# Side-chain preferences of a minibinder against a YCII-related protein

An arginine projects from a helix of the target, a YCII-related domain-containing protein from Actinomycetota, and meets both helices of a 74-residue minibinder. All structures and binding outcomes described here are computed predictions, and none is measured in an assay.

Target sequence: MYLVHLSHAGPHWDLARPMEEQTDWLAHASYMDLLVDEGIIVLGGPLDDVRVVLAMEAESEEAVRAVLGRDPWSGTHLRIDRIDPWTIRLDSRHTRADRSNIRS

Starting binder sequence: NGKKRQEFLQRNLKLAIKYLKRIFDKLQQFAADSPRGPVYLQLAEIELAQIGSIDKKAGEKYQKIYEEIKKKYQ

A model of the two together, with the target as the first chain:
């Protein structure tokens, strides 16, 4: 698992507009939804107007950068600030799903 | 080493092809005038560029398929 820190930043980020009114918003959102559907993004969202955090399943930091590099917003609206390898010890969402699956 | 690098590129190629196929499925489902059409065409082109940069023959194969799908939107 990787904890990925990003910023709304770059030559195309318009400070006068909210996230959903930025250029290429729908393409970016659609790509993010694809990554969620594939299980690549486990959790994600903004911390504030600038900062974003993603929990990502990937084999390496290079794999994280390769996948996020194909985001329509990559380098133009969104910048990767830091990628931390992250060992998940506690996960109530997975534990709840596992209890349901066991009864099935 | 070069073996590890090549293995990584092949896994990334496989993922890009998987994503492109999902995008193609969506493009075939949308109405020709759907506002999502141009959005998914853009996503397809990004994945095609990635595929072609790793494997030229695979890139050419999926480009031909893409051009047939793209006719629906023109």
């Amino acid at each position: 698992m990787y904890l990925v820190h990003l910023s709304h930043a770059g030559p195309h980020w318009d400070l006068a507009r909210p996230m959903e009114e930025q250029t290429d918003w729908l393409a970016h959102a659609s790509y993010m939804d694809l990554l969620v559907d594939e299980g690549i993004i486990v959790l994600g969202g903004p911390l504030d107007d600038v900062r974003v955090v993603l929990a990502m399943e990937a084999e390496s930091e290079e794999a994280v950068r390769a996948v996020l590099g194909r985001d329509p917003w990559s380098g133009t609206h969104l910048r990767i600030d830091r990628i931390d390898p992250w060992t998940i010890r506690l996960d109530s969402r997975h534990t709840r799903a596992d209890r349901s699956n066991i009864r099935s | 080493n070069g073996k590890k690098r090549q293995e990584f590129l092949q896994r990334n190629l496989k993922l890009a092809i998987k994503y492109l196929k999902r995008i193609f499925d969506k493009l075939q489902q949308f109405a020709a005038d759907s506002p999502r059409g141009p959005v998914y065409l853009q996503l397809a082109e990004i994945e095609l560029a990635q595929i072609g940069s790793i494997d030229k023959k695979a890139g050419e194969k999926y480009q031909k398929i893409y051009e047939e799908i793209k006719k629906k939107y023109q």

The arginine is target R70. Binder helix 1 also runs past target L34 and L35 and the acidic target residues E38, E59 and E62, while helix 2 lies against target A27, S30, Y31 and P72. Residues not marked as the target's belong to the binder. Each design is compared with its parent, the best design so far.

## 1. Position 19

In the presence of Y to L at position 19, predicted binding appears greatly enhanced. On helix 1, Y19 rests against target L34, L35 and E38, and L19 keeps the latter two. Elsewhere, L15 now reaches target I40 and V67, and Y40 reaches target L34. The smaller side chain may let the binder settle closer to this hydrophobic patch. This design becomes the parent.

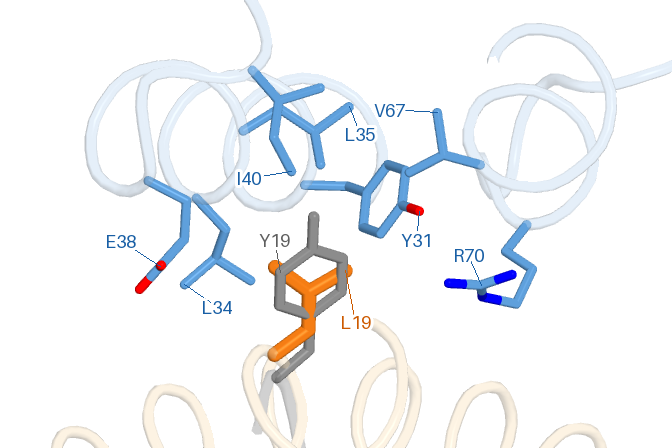
Y to L at position 19 near target L34, L35 and E38, with the old side chain gray, the new one orange and target residues blue. Throughout, dashed lines are the polar contacts of just the one model drawn; the text follows the consensus of the predictions, so the two can differ.

## 2. Positions 5, 8 and 43

As far as predicted binding goes, combining R to D at position 5, F to H at position 8 and L to E at position 43 is highly detrimental. In the parent, R5 pairs with target E62, F8 covers target E62 and A63, and L43 nestles among target S30, Y31 and P72. The variant cannot be placed reliably, so its contacts are unknown. Repulsion at D5 and charge burial at E43 are both plausible costs. The parent stays.

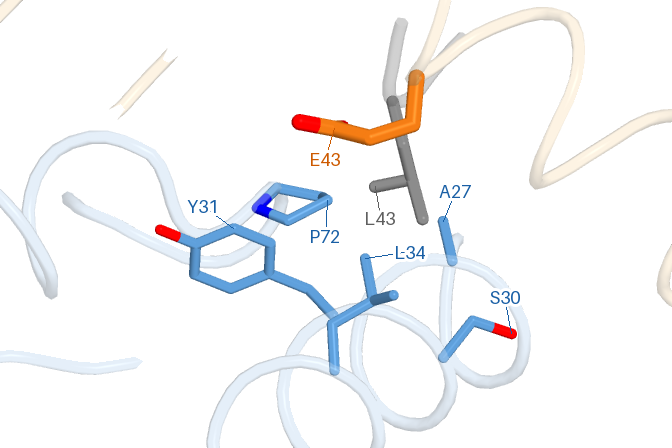
L to E at position 43, with target S30, Y31 and P72.

## 3. Positions 16, 46 and 47

Against the parent, a design with A to E at position 16, I to Y at position 46 and E to S at position 47 likely loses heavily on modelled binding. All three face target R70. E16 gains a salt bridge to it and Y46 still leans on it, but S47 offers only a hydrogen bond in place of packing and an ion pair. N12 also loses its hydrogen bond to the arginine. The new bridge apparently cannot compensate, and the swaps are dropped.

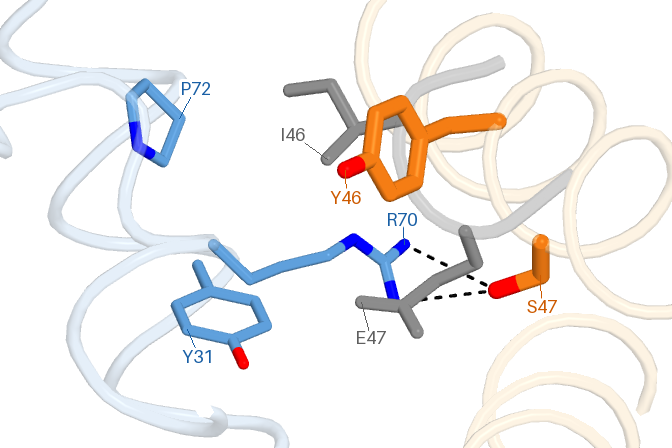
E to S at position 47 and I to Y at position 46, with target Y31, R70 and P72.

## 4. Positions 12 and 36

Introduced into the binder, N to E at position 12 and R to M at position 36 give an improved predicted affinity. N12 gives up a hydrogen bond to target R70, R36 gives up one to target S30, and both replacements merely graze the surface. The contacts do not explain the gain, although an acid near the arginine may help electrostatically. Both swaps are carried forward.

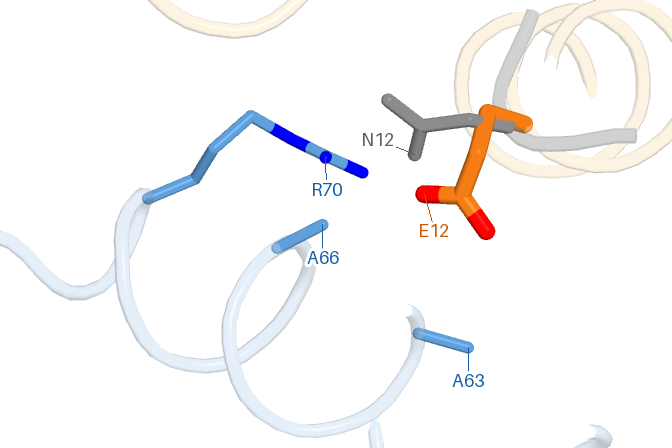
N to E at position 12, with target A63, A66 and R70.

## 5. Positions 8 and 43

The pairing of F to W at position 8 with L to V at position 43 sharply weakens predicted affinity. W8 keeps target E62 but loses target A63, and the neighbouring R5 salt bridge breaks. V43 touches target A27 instead of spanning target S30, Y31 and P72. Tryptophan may be too bulky or valine too short, but their effects cannot be separated. Neither is kept.

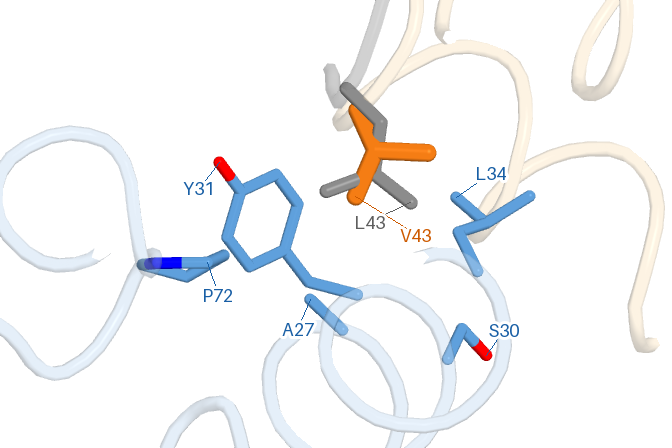
L to V at position 43, with target A27, S30, Y31 and P72.

## 6. Positions 16, 36 and 40

With A to E at position 16, M to D at position 36 and Y to Q at position 40 present, computed binding appears much diminished. D36 makes no lasting contact, and Q40 replaces aromatic packing against target S30 with a hydrogen bond. E16 presses on target R70, while E47 loses its salt bridge there, suggesting that the added acid disturbs an existing pair. The parent is retained.

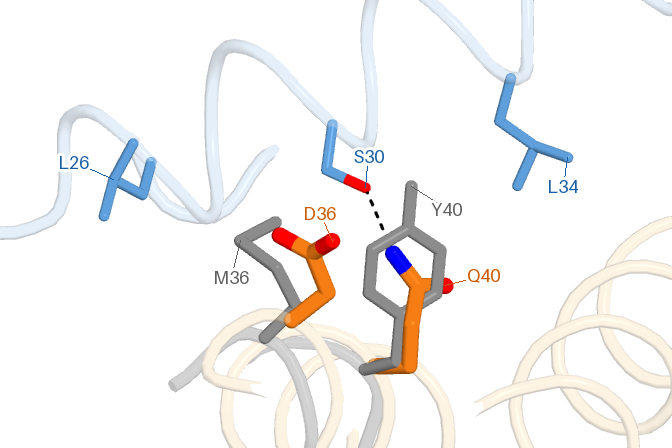
Y to Q at position 40 and M to D at position 36, with target L26, S30 and L34.

## 7. Positions 22 and 50

For predicted binding, R to E at position 22 together with Q to D at position 50 is strongly detrimental. R22 lies along target L34, hydrogen-bonds to the backbone of target D37 and pairs with target E38. E22 instead sets a negative charge beside that glutamate. The repulsion and lost contacts probably outweigh the salt bridge D50 gains with target R70. Both swaps are discarded.

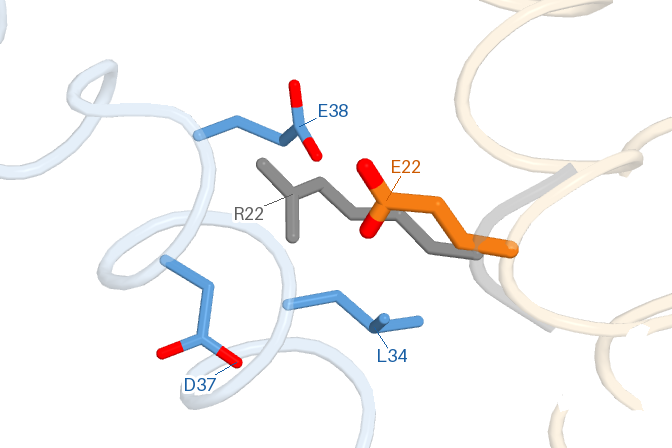
R to E at position 22, with target L34, D37 and E38.

## 8. Position 47

Compared with the parent, E to T at position 47 likely loses on computed binding by a wide margin. E47 extends from helix 2 to lie against target R70 and pair with its charge, whereas the short, neutral threonine holds no stable contact. L15, L19 and R22 also lose hydrophobic contacts, so the glutamate may help seat the other helix too. The parent stands.

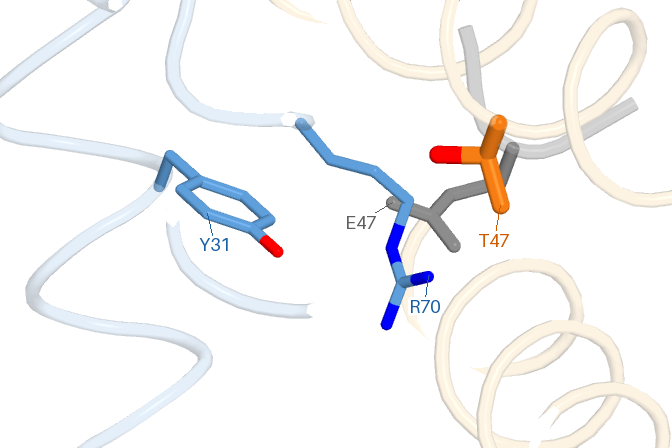
E to T at position 47, with target Y31 and R70.

## 9. Positions 23, 42 and 47

Introduced together, I to V at position 23, Q to M at position 42 and E to W at position 47 give a severely compromised predicted affinity. The shorter V23 nearly loses touch with target L34, and M42 stays as peripheral as Q42. W47 lies against target Y31 and R70 but cannot form a salt bridge. Added aromatic surface seems not to repay these losses, and no swap is kept.

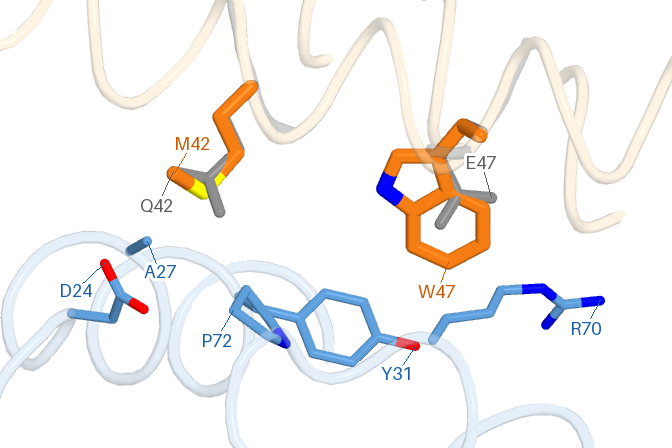
E to W at position 47 and Q to M at position 42, with target D24, A27, Y31 and R70.

## 10. Positions 1, 22 and 50

The combination of N to S at position 1, R to K at position 22 and Q to Y at position 50 improves predicted affinity. Position 1, in a loop, has no persistent contact either way. K22 sheds the arginine's packing but forms salt bridges with both target D37 and E38. Y50, like Q50, rests on target R70, where its ring may offer a cation–π interaction, and I46 gains contact with target P72. No single swap can take the credit, and all three enter the new parent.

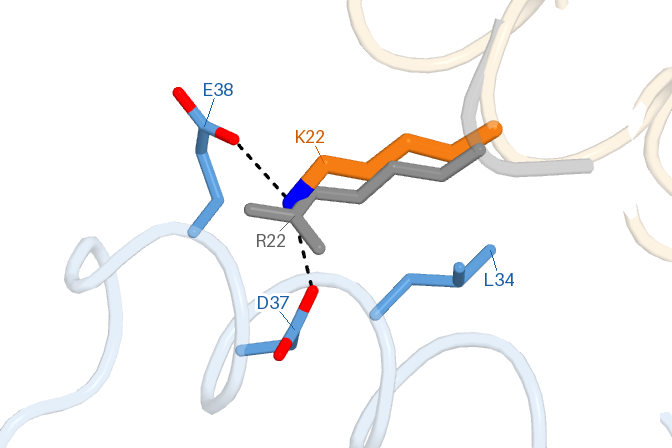
R to K at position 22, with target L34, D37 and E38.

## 11. Positions 47 and 50

In the presence of E to T at position 47 and Y to Q at position 50, modelled binding appears greatly diminished. Q50 still touches target R70, but T47 again forfeits both packing and the salt bridge there. Since threonine alone is costly in design 8, it probably explains much of this loss. The parent is unchanged.

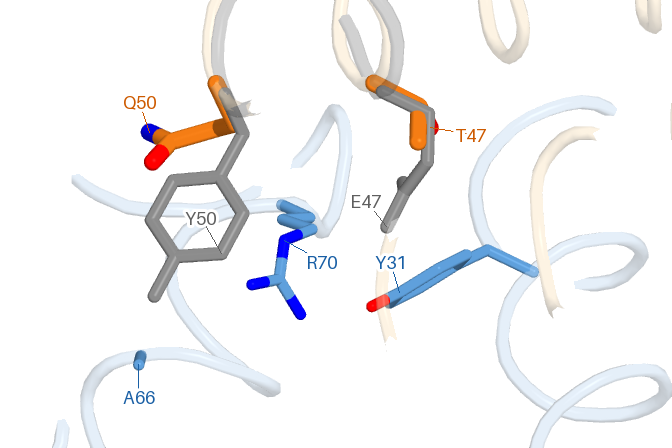
Y to Q at position 50 and E to T at position 47, with target Y31, A66 and R70.

## 12. Position 5

As far as predicted binding goes, R to K at position 5 is essentially neutral. Either side chain reaches from early in helix 1 to form a salt bridge with target E62, suggesting that charge matters more here than the shape of the charged group. The parent keeps R5.

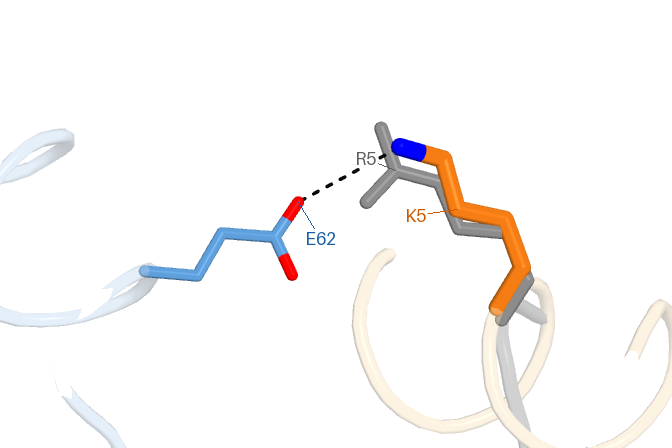
R to K at position 5, with target E62.

## 13. Positions 8 and 22

Against the parent, F to H at position 8 with K to N at position 22 likely loses on predicted binding. H8 preserves the ring's contacts with target E62 and A63 and adds a hydrogen bond to target E59. Neutral N22 trades salt bridges with target D37 and E38 for a hydrogen bond to the latter. The bridge that E12 makes to target R70 in this parent also disappears. Weaker charge pairing is a plausible cause, and both swaps are dropped.

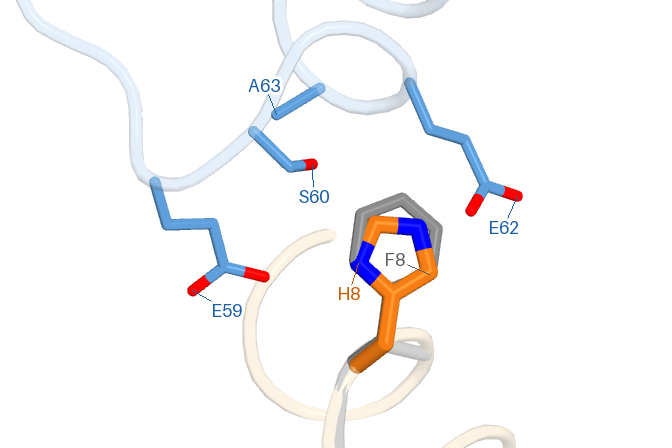
F to H at position 8, with target E59, E62 and A63.

## 14. Positions 43, 46 and 50

Introduced into helix 2, L to Q at position 43, I to V at position 46 and Y to F at position 50 give a compromised computed affinity. Q43 keeps target Y31 and hydrogen-bonds to the backbone of target R70, but lets go of target A27, S30 and P72. V46 also loses the proline, while F50 remains against the arginine. Thinner hydrophobic packing may account for the decline. The parent stays.

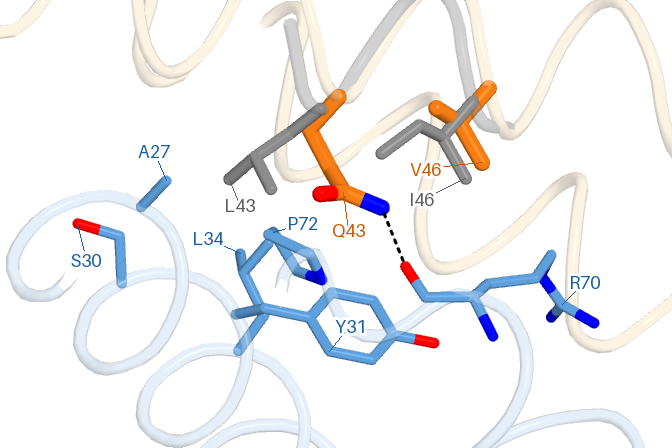
L to Q at position 43 and I to V at position 46, with target A27, Y31, R70 and P72.

## 15. Position 47

On its own, E to L at position 47 weakens predicted affinity. Leucine still lies against target R70, but the salt bridges from positions 47 and 12 are both gone. Nonpolar contact therefore seems to supply only part of what the glutamate provides. E47 is retained.

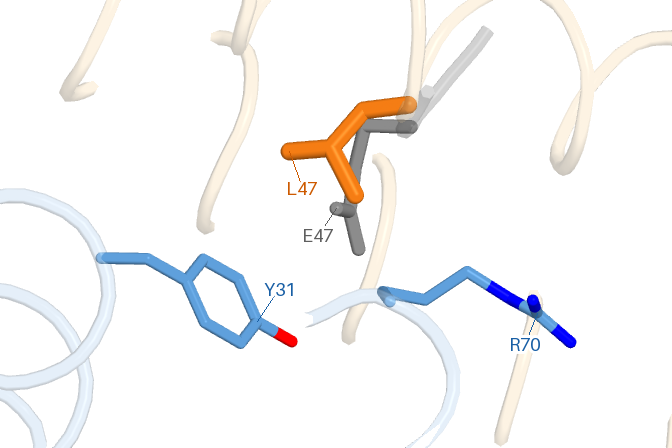
E to L at position 47, with target Y31 and R70.

## 16. Position 11

In the presence of R to K at position 11, predicted binding appears largely unaffected. From helix 1, both residues run alongside target E59 and pair with its carboxylate, so either long, basic side chain seems adequate. The parent keeps R11.

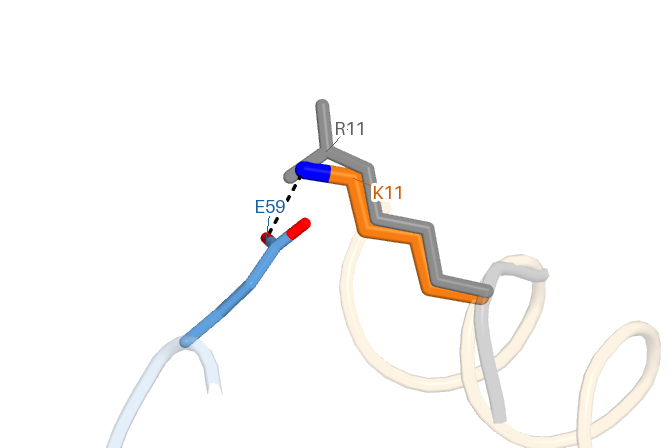
R to K at position 11, with target E59.

## What the target asks of a binder

Design 10 is the best overall, with a confidently modelled interface and far better predicted binding than the start. It differs from the start in carrying S1, E12, L19, K22, M36 and Y50.

Final binder sequence: SGKKRQEFLQRELKLAIKLLKKIFDKLQQFAADSPMGPVYLQLAEIELAYIGSIDKKAGEKYQKIYEEIKKKYQ

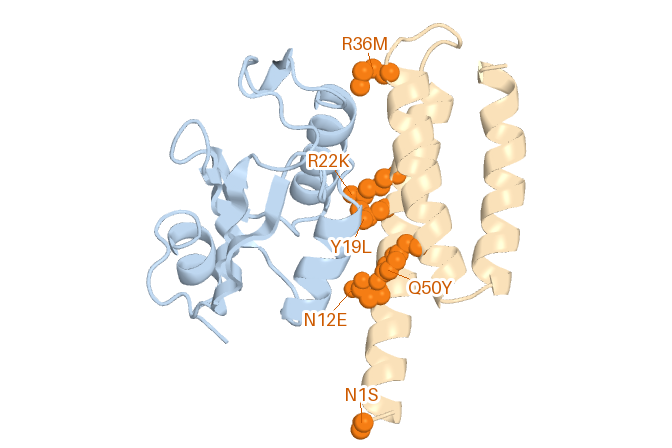
The whole final complex, with the target pale blue, the binder pale orange and side chains that differ from the start as orange spheres.

The predictions favor a binder that surrounds target R70 with both charge and packing. Glutamate at position 47 is the clearest preference, accompanied by E12, I46 and Y50, whose separate contributions remain untested. Leucine is strongly favored over tyrosine at position 19, beside target L35. It also appears to suit position 43, against target Y31 and P72, although every replacement there comes with other swaps. Along the target's acidic residues, the predictions favor long, basic side chains: lysine or arginine at positions 5 and 11, flanking F8, and a positive charge at position 22, facing target D37 and E38.

They disfavor replacing E47, even with a residue that keeps its packing. Combined swaps also argue, less directly, against an acid at position 16, an acidic or neutral residue at position 22, and a shorter or polar one at position 43.